# Side-chain swaps in a nanobody against an Adonisia turfae nucleotidyltransferase

The target is a nucleotidyltransferase from Adonisia turfae, or possibly one domain of it, with the sequence: MGTAQSLSNTSEKKILTHKAVAASIQENLQSIQSFDVKSLELFGSVARNEATESSDLDFLVDFNSPATFDRYMDLKFFLENLFKCPIDLVTKRSLKPALQATVLKEAIRVA

The binder is a 112-residue nanobody that starts as: EVQLVESGGGLVQAGGSLRLSCVASGITLGKNQAAWYRQPPGNERDWVATIFKRYTAYADSVKGRFTVSRDNAKNTLYLQMNSLEPEDTATYYCWDGDSDIWGQGTLVTVSS

Here is the predicted structure of the unmutated complex.
């Protein structure tokens, strides 16, 4: 069996899928839980598999205790670094209950 | 200057319809959240409806009768109000959740 050396060009992942996002979150679950996260749901275009390369990632978060500005921002920066795209991080408690229910019907729990 | 300007209020008989508009200038209205509130005479301001991205939600008292929507090209939030009742009489306010800016309101009077 002969050996051949091939040159490979770097391939970019172009569009995030909700499956890829969920897998990455699971690989980093310990870090995410260190921010006191009770739940994390993916919503928006990525959750619907309608994302483009320019799409934000939309997450709905609930913390075990009332969120501080620092904890919220630390999680947001962690996710931006993990996914290399803008993150729209929304706390569940900032939404009216009826609106929260509507968003959660289409959301995917990722943590 | 950042402004939200509501219009479309007026006097209408019970069972009638009105469409309120809220035009924003100086900001992009409701990138994340925008809402309608109302203040009945002598009462506190009550939530009516919210639009958040593609999602909408309504106060129980207006479900099925009111519809919130927006036109991004016109930077305008709408409230379609059908089957109006005298209890809907209020000053209606537009709110932009991203900037926490309110309009000055438009009066809706529903007569029996």
């Amino acid at each position: 069996m002969g050996t051949a050396q091939s040159l490979s060009n770097t391939s970019e992942k172009k569009i995030l899928t909700h499956k890829a996002v969920a897998a990455s979150i699971q690989e980093n679950l310990q870090s995410i839980q260190s921010f006191d996260v009770k739940s994390l749901e993916l919503f928006g275009s990525v959750a619907r598999n309608e994302a483009t390369e320019s799409s934000d990632l939309d997450f709905l978060v609930d913390f075990n205790s009332p969120a501080t500005f620092d904890r919220y921002m630390d999680l947001k920066f962690f996710l931006e670094n993990l996914f290399k795209c803008p993150i729209d991080l929304v706390t569940k408690r900032s939404l009216k209950p009826a609106l929260q229910a509507t968003v959660l019907k289409e959301a995917i729990r990722v943590a | 200057e950042v402004q939200l300007v509501e219009s479309g209020g007026g006097l209408v008989q019970a069972g009638g319809s009105l469409r309120l508009s809220c035009v924003a200038s100086g900001i992009t209205l409701g990138k994340n959240q925008a809402a309608w509130y109302r203040q009945p005479p002598g009462n506190e301001r009550d939530w009516v409806a919210t639009i958040f991205k593609r999602y909408t939600a309504y106060a129980d008292s207006v479900k099925g009768r009111f519809t919130v929507s927006r036109d991004n090209a016109k930077n305008t939030l709408y409230l379609q109000m059908n089957s109006l009742e005298p209890e809907d009489t209020a000053t209606y306010y537009c709110w932009d959740g991203d900037s926490d800016i309110w309009g000055q309101g438009t009066l809706v009077t529903v007569s029996s």

The target site combines nonpolar residues (Phe43, Val90, Leu95, Ala98, Leu99, Val103) with acidic ones (Asp56, Asp58, Asp88, Glu106) and basic ones (Arg48, Lys96). Numbering is sequential along each chain and follows no antibody scheme. All structures and binding changes are computed, not measured. Each mutant is made from, and compared with, the working design, the best sequence up to that point.

## T50S

With T50S, the complex is predicted to be far more stable. In the binder's CDR2, Thr50 only grazes target Lys96 and Leu99, whereas serine settles against Leu99. Binder Gln33 also gains contact with target Leu99, binder Trp47 reaches target Ala98, and binder Thr56 forms a backbone hydrogen bond with target Thr102. Removing a methyl group may let this whole face seat better. T50S is carried forward.

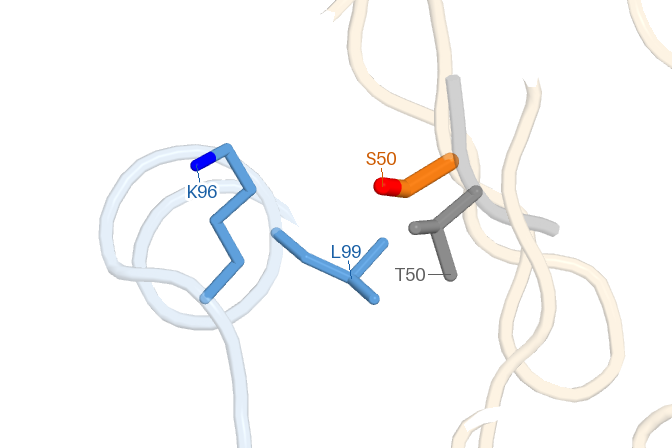
T50S beside target Lys96 and Leu99, with the old side chain gray, the new one orange and target residues blue. Throughout, dashed lines are the polar contacts of just the one model drawn; some don't hold up in repeat predictions, and the text doesn't count them.

## G30K, Q33E, S50T and K53R

These swaps are expected to be strongly detrimental to binding. Binder Glu33 lacks the hydrogen bond that glutamine makes to the backbone of target Ser94. Binder Arg53 keeps the salt bridges to target Asp58 and Asp88 but loses contact with Phe43, while position 30 stays off the interface. Undoing T50S plausibly contributes, although the effects cannot be separated.

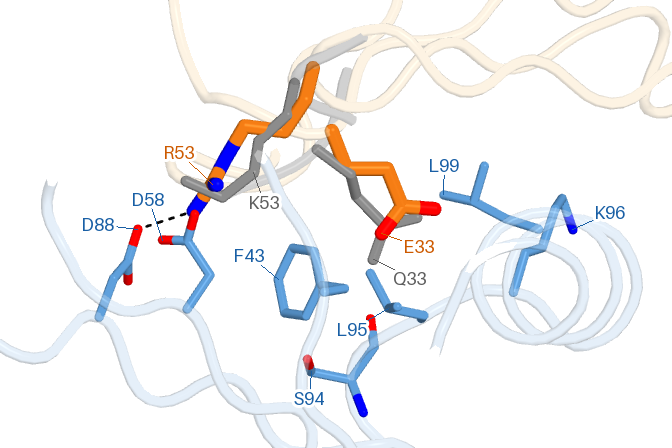
Q33E and K53R with target Phe43, Asp58, Asp88 and Ser94.

## N32L, Y55K, T56L and A57Y

For this mutant, the computed verdict is strongly destabilizing. No reliable binding pose emerges, so the new contacts are unknown. In the working design, binder Tyr55 lies against target Phe43, Thr102, Val103 and Glu106, and binder Ala57 against target Ala98 and Leu99. Losing the ring or crowding the alanine's niche could each be costly.

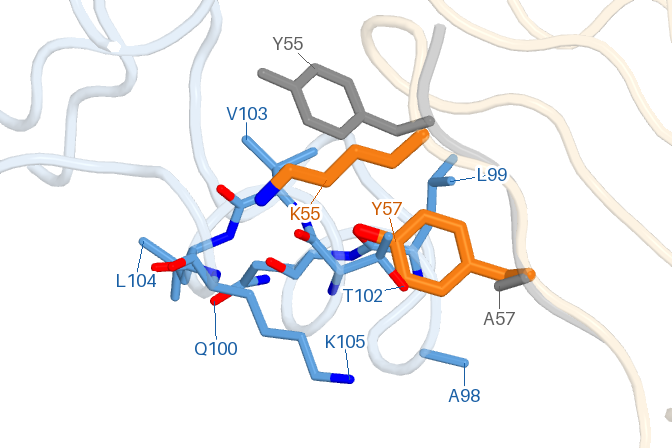
Y55K and A57Y, overlaid on the earlier pose, near target Ala98, Leu99, Thr102 and Val103.

## Y55I

Assessed alone, Y55I greatly underperforms the working design in the prediction, and its placement is uncertain. Isoleucine is hydrophobic but has neither tyrosine's broad ring nor a hydroxyl to hydrogen-bond with the backbone of target Gly44. Nonpolar character alone therefore seems insufficient.

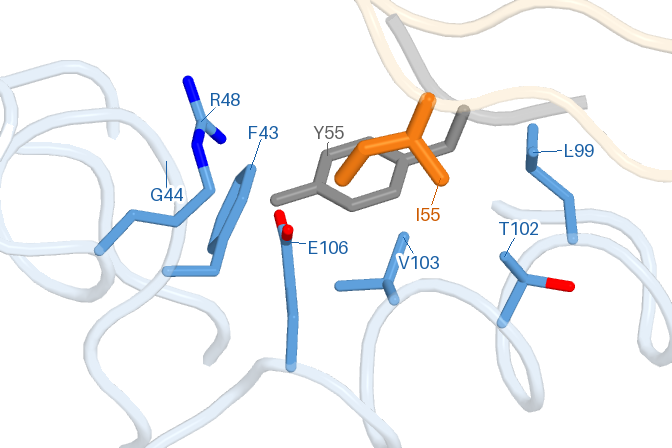
Y55I with target Phe43, Gly44, Thr102, Val103 and Glu106.

## N32D, S50T, K53R and S99Y

Predicted binding deteriorates sharply after these swaps, leaving no dependable pose. Beforehand, binder Asn32 only brushes target Leu95, and binder Ser99 makes no lasting contact. The recurring S50T and K53R pair is a reasonable suspect, but the other swaps may also matter.

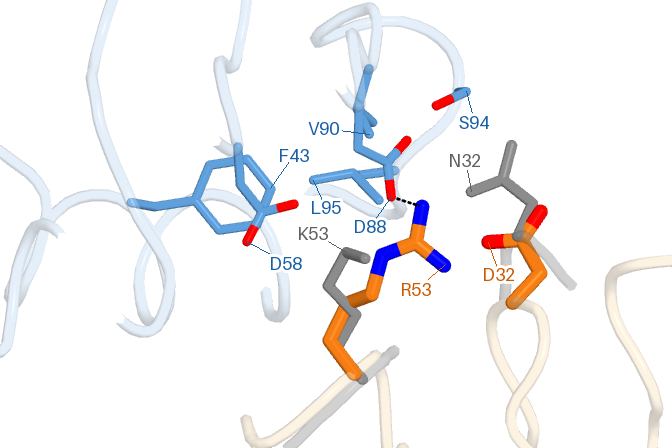
K53R and N32D with target Asp58, Asp88, Ser94 and Leu95.

## R54Y

If the binder acquires R54Y, the complex is expected to be far less stable. Binder Arg54 sits against the like-charged target Arg48, but also forms a salt bridge with target Glu106. Tyrosine hydrogen-bonds to target Arg48 and the Ser45 backbone, yet forfeits that bridge. The ion pair apparently outweighs both the new bonds and the relief from repulsion.

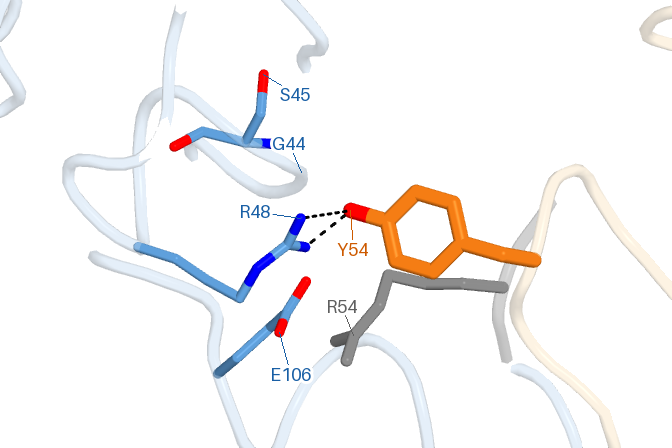
R54Y with target Gly44, Ser45, Arg48 and Glu106.

## S50F

S50F is predicted to be roughly neutral for binding. Phenylalanine keeps the contact with target Leu99 and reaches target Lys96, which gains contacts with binder Gln33 and Trp95 but loses binder Trp47. Since a large ring is tolerated, threonine's drawback may be its branching next to the backbone more than its size. The working design keeps Ser50.

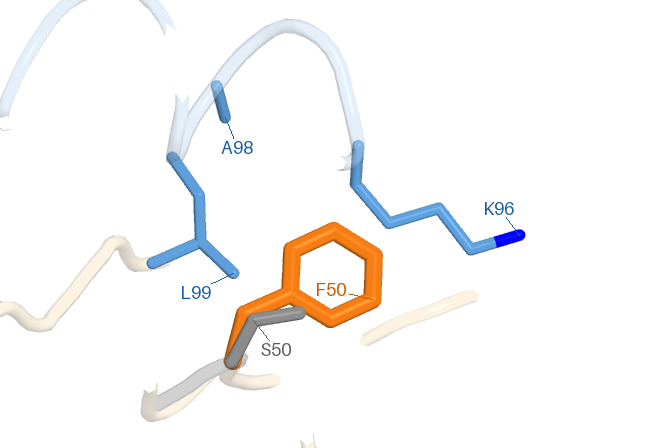
S50F with target Lys96, Ala98 and Leu99.

## K53N

The computed verdict on K53N is strongly destabilizing, with no trustworthy pose. Binder Lys53 touches target Phe43 and pairs with both Asp58 and Asp88. Asparagine is shorter and uncharged, so it probably cannot satisfy these carboxylates.

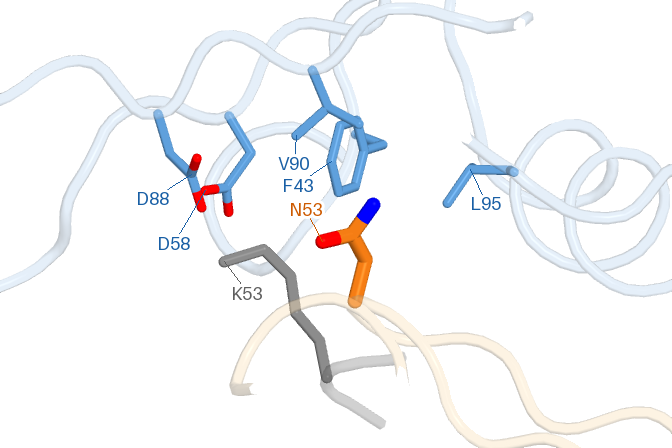
K53N, overlaid on the earlier pose, near target Phe43, Asp58 and Asp88.

## F52D

The F52D mutant falls far below the working design in modelled binding and cannot be placed reliably. Binder Phe52 occupies the patch formed by target Phe43, Val90, Leu95, Leu99 and Val103. Aspartate would give up that packing and bury a charge among nonpolar groups, which likely explains the loss.

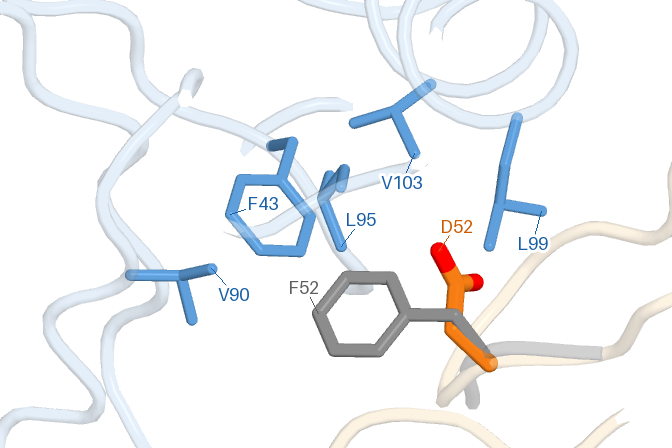
F52D, overlaid on the earlier pose, among target Phe43, Val90, Leu95, Leu99 and Val103.

## Q33N, A34L, F52L and S99Y

Predicted binding improves after these swaps. Binder Asn33 retains the hydrogen bond to the target Ser94 backbone, and binder Leu52 still meets target Phe43, Leu95 and Leu99, although both pack less widely than their predecessors. Binder Leu34 and Tyr99 make no persistent contact.

Elsewhere, binder Lys31 gains a salt bridge to target Asp56, binder Arg54 switches from target Glu106 to Glu50, and binder Lys53 leaves target Phe43. The benefit may come from this resettling, but no single swap can be credited here. All four are carried forward.

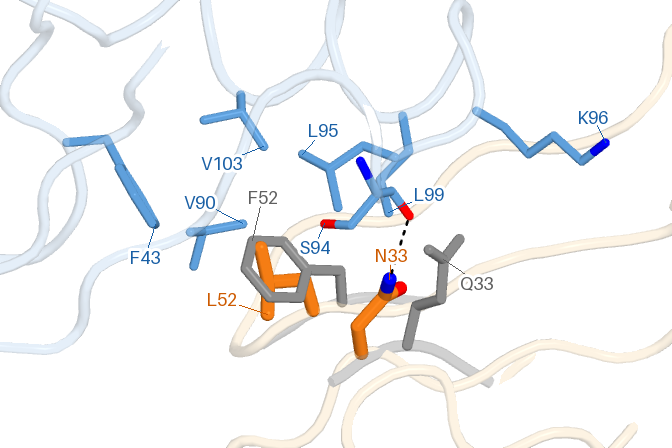
F52L and Q33N with target Phe43, Ser94, Leu95 and Leu99.

## T56Y

With T56Y, the complex is predicted to be far less stable, and its geometry is unresolved. Binder Thr56 meets target Thr102 through a backbone hydrogen bond, which tyrosine could in principle keep. The contacts therefore do not explain the loss.

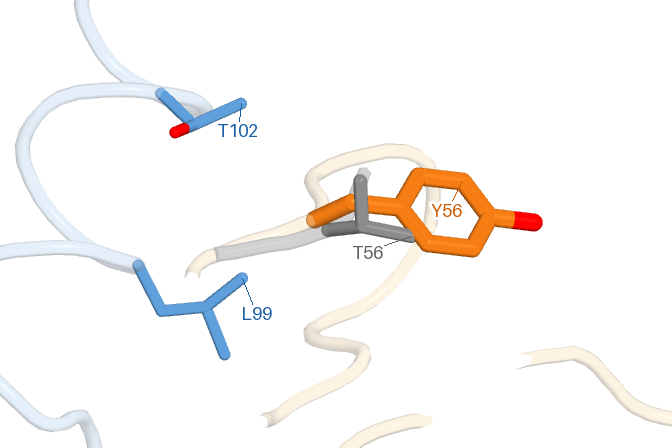
T56Y, overlaid on the earlier pose, near target Leu99 and Thr102.

## G30K

G30K is expected to be beneficial for binding. Neither glycine nor lysine steadily touches the target, so any explanation is indirect, perhaps a less flexible CDR1 or long-range attraction to the site's acidic residues. The same swap appeared earlier in a much poorer mutant, showing that a group's outcome need not apply to each member. G30K is carried forward.

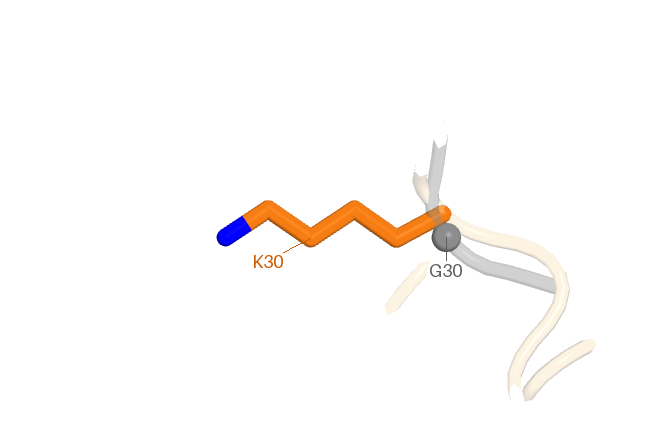
G30K, with no target residue near enough to be drawn.

## N33Q, S50T, K53R and D98Y

The modelled verdict on this set is strongly destabilizing, and no clear pose is found. The swaps alter the binder's partners for target Ser94, Leu95, Leu99, Asp58 and Asp88, along with the noncontacting binder Asp98. Because K53R again accompanies S50T, arginine's own effect remains unknown.

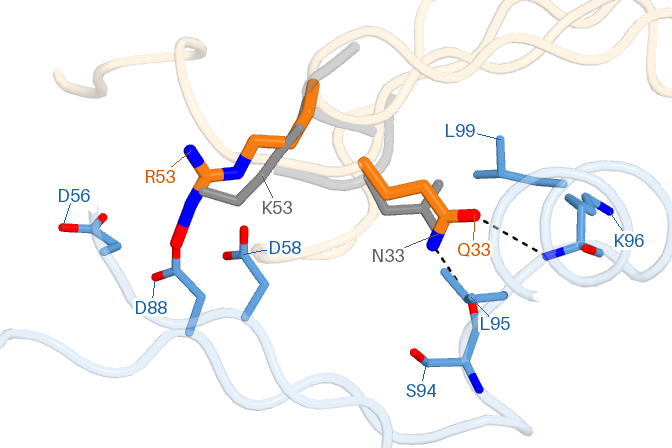
N33Q and K53R with target Asp58, Asp88, Ser94 and Leu95.

## L52F

Assessed alone, L52F underperforms the working design in predicted binding. Leucine here contacts target Phe43, Val90 and Leu95. Phenylalanine adds target Leu99, but binder Lys53 loses its close packing against target Asp58. Leucine is thus preferred in this background, possibly because it leaves its neighbor room to settle.

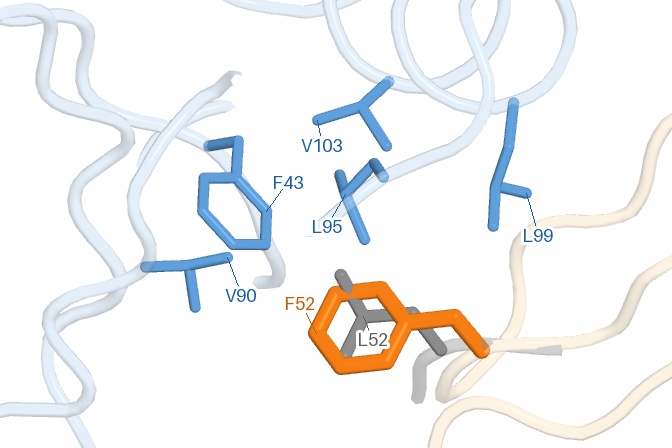
L52F with target Phe43, Val90, Leu95, Leu99 and Val103.

## K31R, S50V, Y55N and T56N

Computed binding deteriorates greatly after these swaps, and the pose becomes uncertain. In the working design, binder Tyr55 hydrogen-bonds to target Arg48, Glu106 and the Gly44 backbone, a network that asparagine is probably too short to reach. Valine also restores threonine-like branching at position 50. Either could contribute.

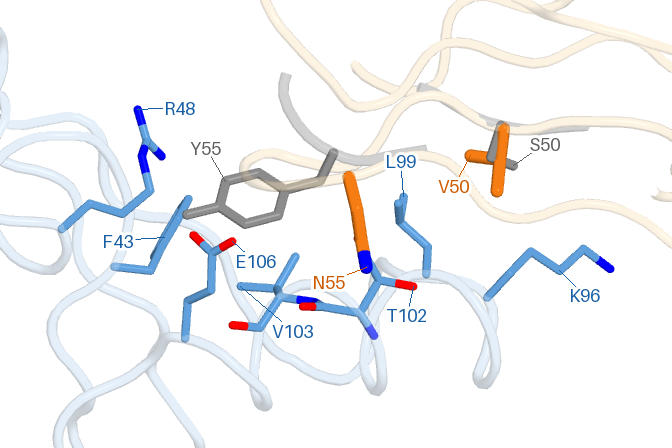
Y55N and S50V, overlaid on the earlier pose, near target Phe43, Arg48, Leu99 and Glu106.

## K31R, L52Y, R54L and T56H

Given these swaps, the complex is expected to be far less stable, with no well-defined arrangement. Leucine at binder position 54 cannot keep the salt bridge to target Glu106, and tyrosine at 52 would bring bulk and a hydroxyl to a nonpolar patch. Each swap's share of the loss is unknown.

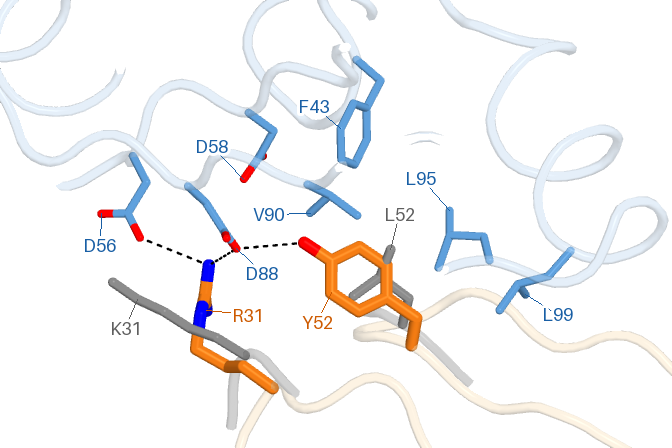
L52Y and K31R with target Phe43, Asp56, Val90 and Leu95.

## R54W

R54W is predicted to be strongly detrimental to binding, and the mutant's placement is unreliable. Like tyrosine and leucine, tryptophan lacks the charge that pairs with target Glu106, supporting the inference that this salt bridge matters.

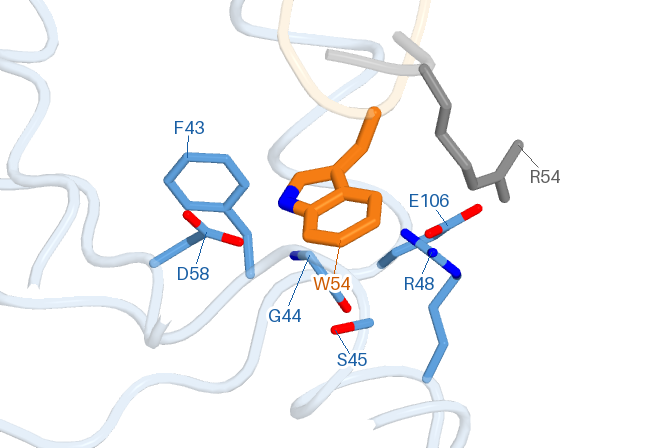
R54W, overlaid on the earlier pose, near target Ser45, Arg48 and Glu106.

## The final design

The best design carries G30K, Q33N, A34L, T50S, F52L and S99Y. It is predicted to bind far better than the starting nanobody, with a confidently modelled interface.

Its sequence is: EVQLVESGGGLVQAGGSLRLSCVASGITLKKNNLAWYRQPPGNERDWVASILKRYTAYADSVKGRFTVSRDNAKNTLYLQMNSLEPEDTATYYCWDGDYDIWGQGTLVTVSS

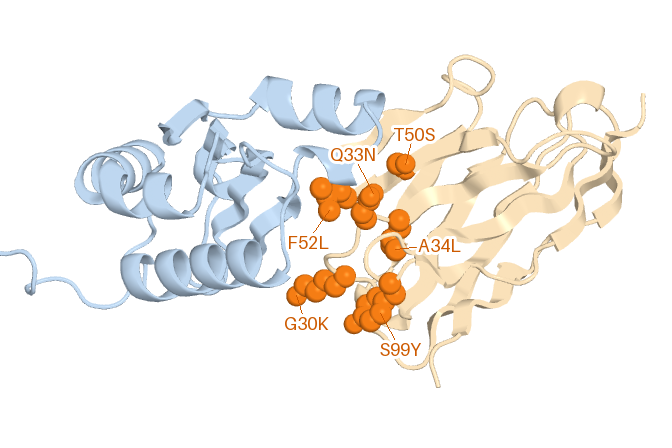
The final complex, with the target pale blue, the binder pale orange and side chains that differ from the start as orange spheres.

## What the target wants from a binder

The predictions favor an interface carried by CDR2. Binder position 52 needs a nonpolar side chain for target Phe43, Val90 and Leu95, with leucine preferred to phenylalanine in the final background. Binder Lys53 supplies a long cation for target Asp58 and Asp88, and binder Arg54 supplies one for target Glu106. Binder Tyr55 offers a ring to target Phe43 and Val103, plus hydrogen bonds to target Gly44, Arg48 and Glu106.

Around this core, the favored binder has serine at 50 (phenylalanine is tolerated), threonine at 56 and lysine at 30. Its Lys31 and Asn33 add polar contacts to target Asp56 and Ser94, while its framework Tyr37 and Trp47 rest against target Lys96.

The predictions argue against threonine at binder position 50, an acid at 52, uncharged residues at 53 or 54, loss of the tyrosine at 55 and a bulky ring at 56. Extra contacts alone do not ensure better predicted binding.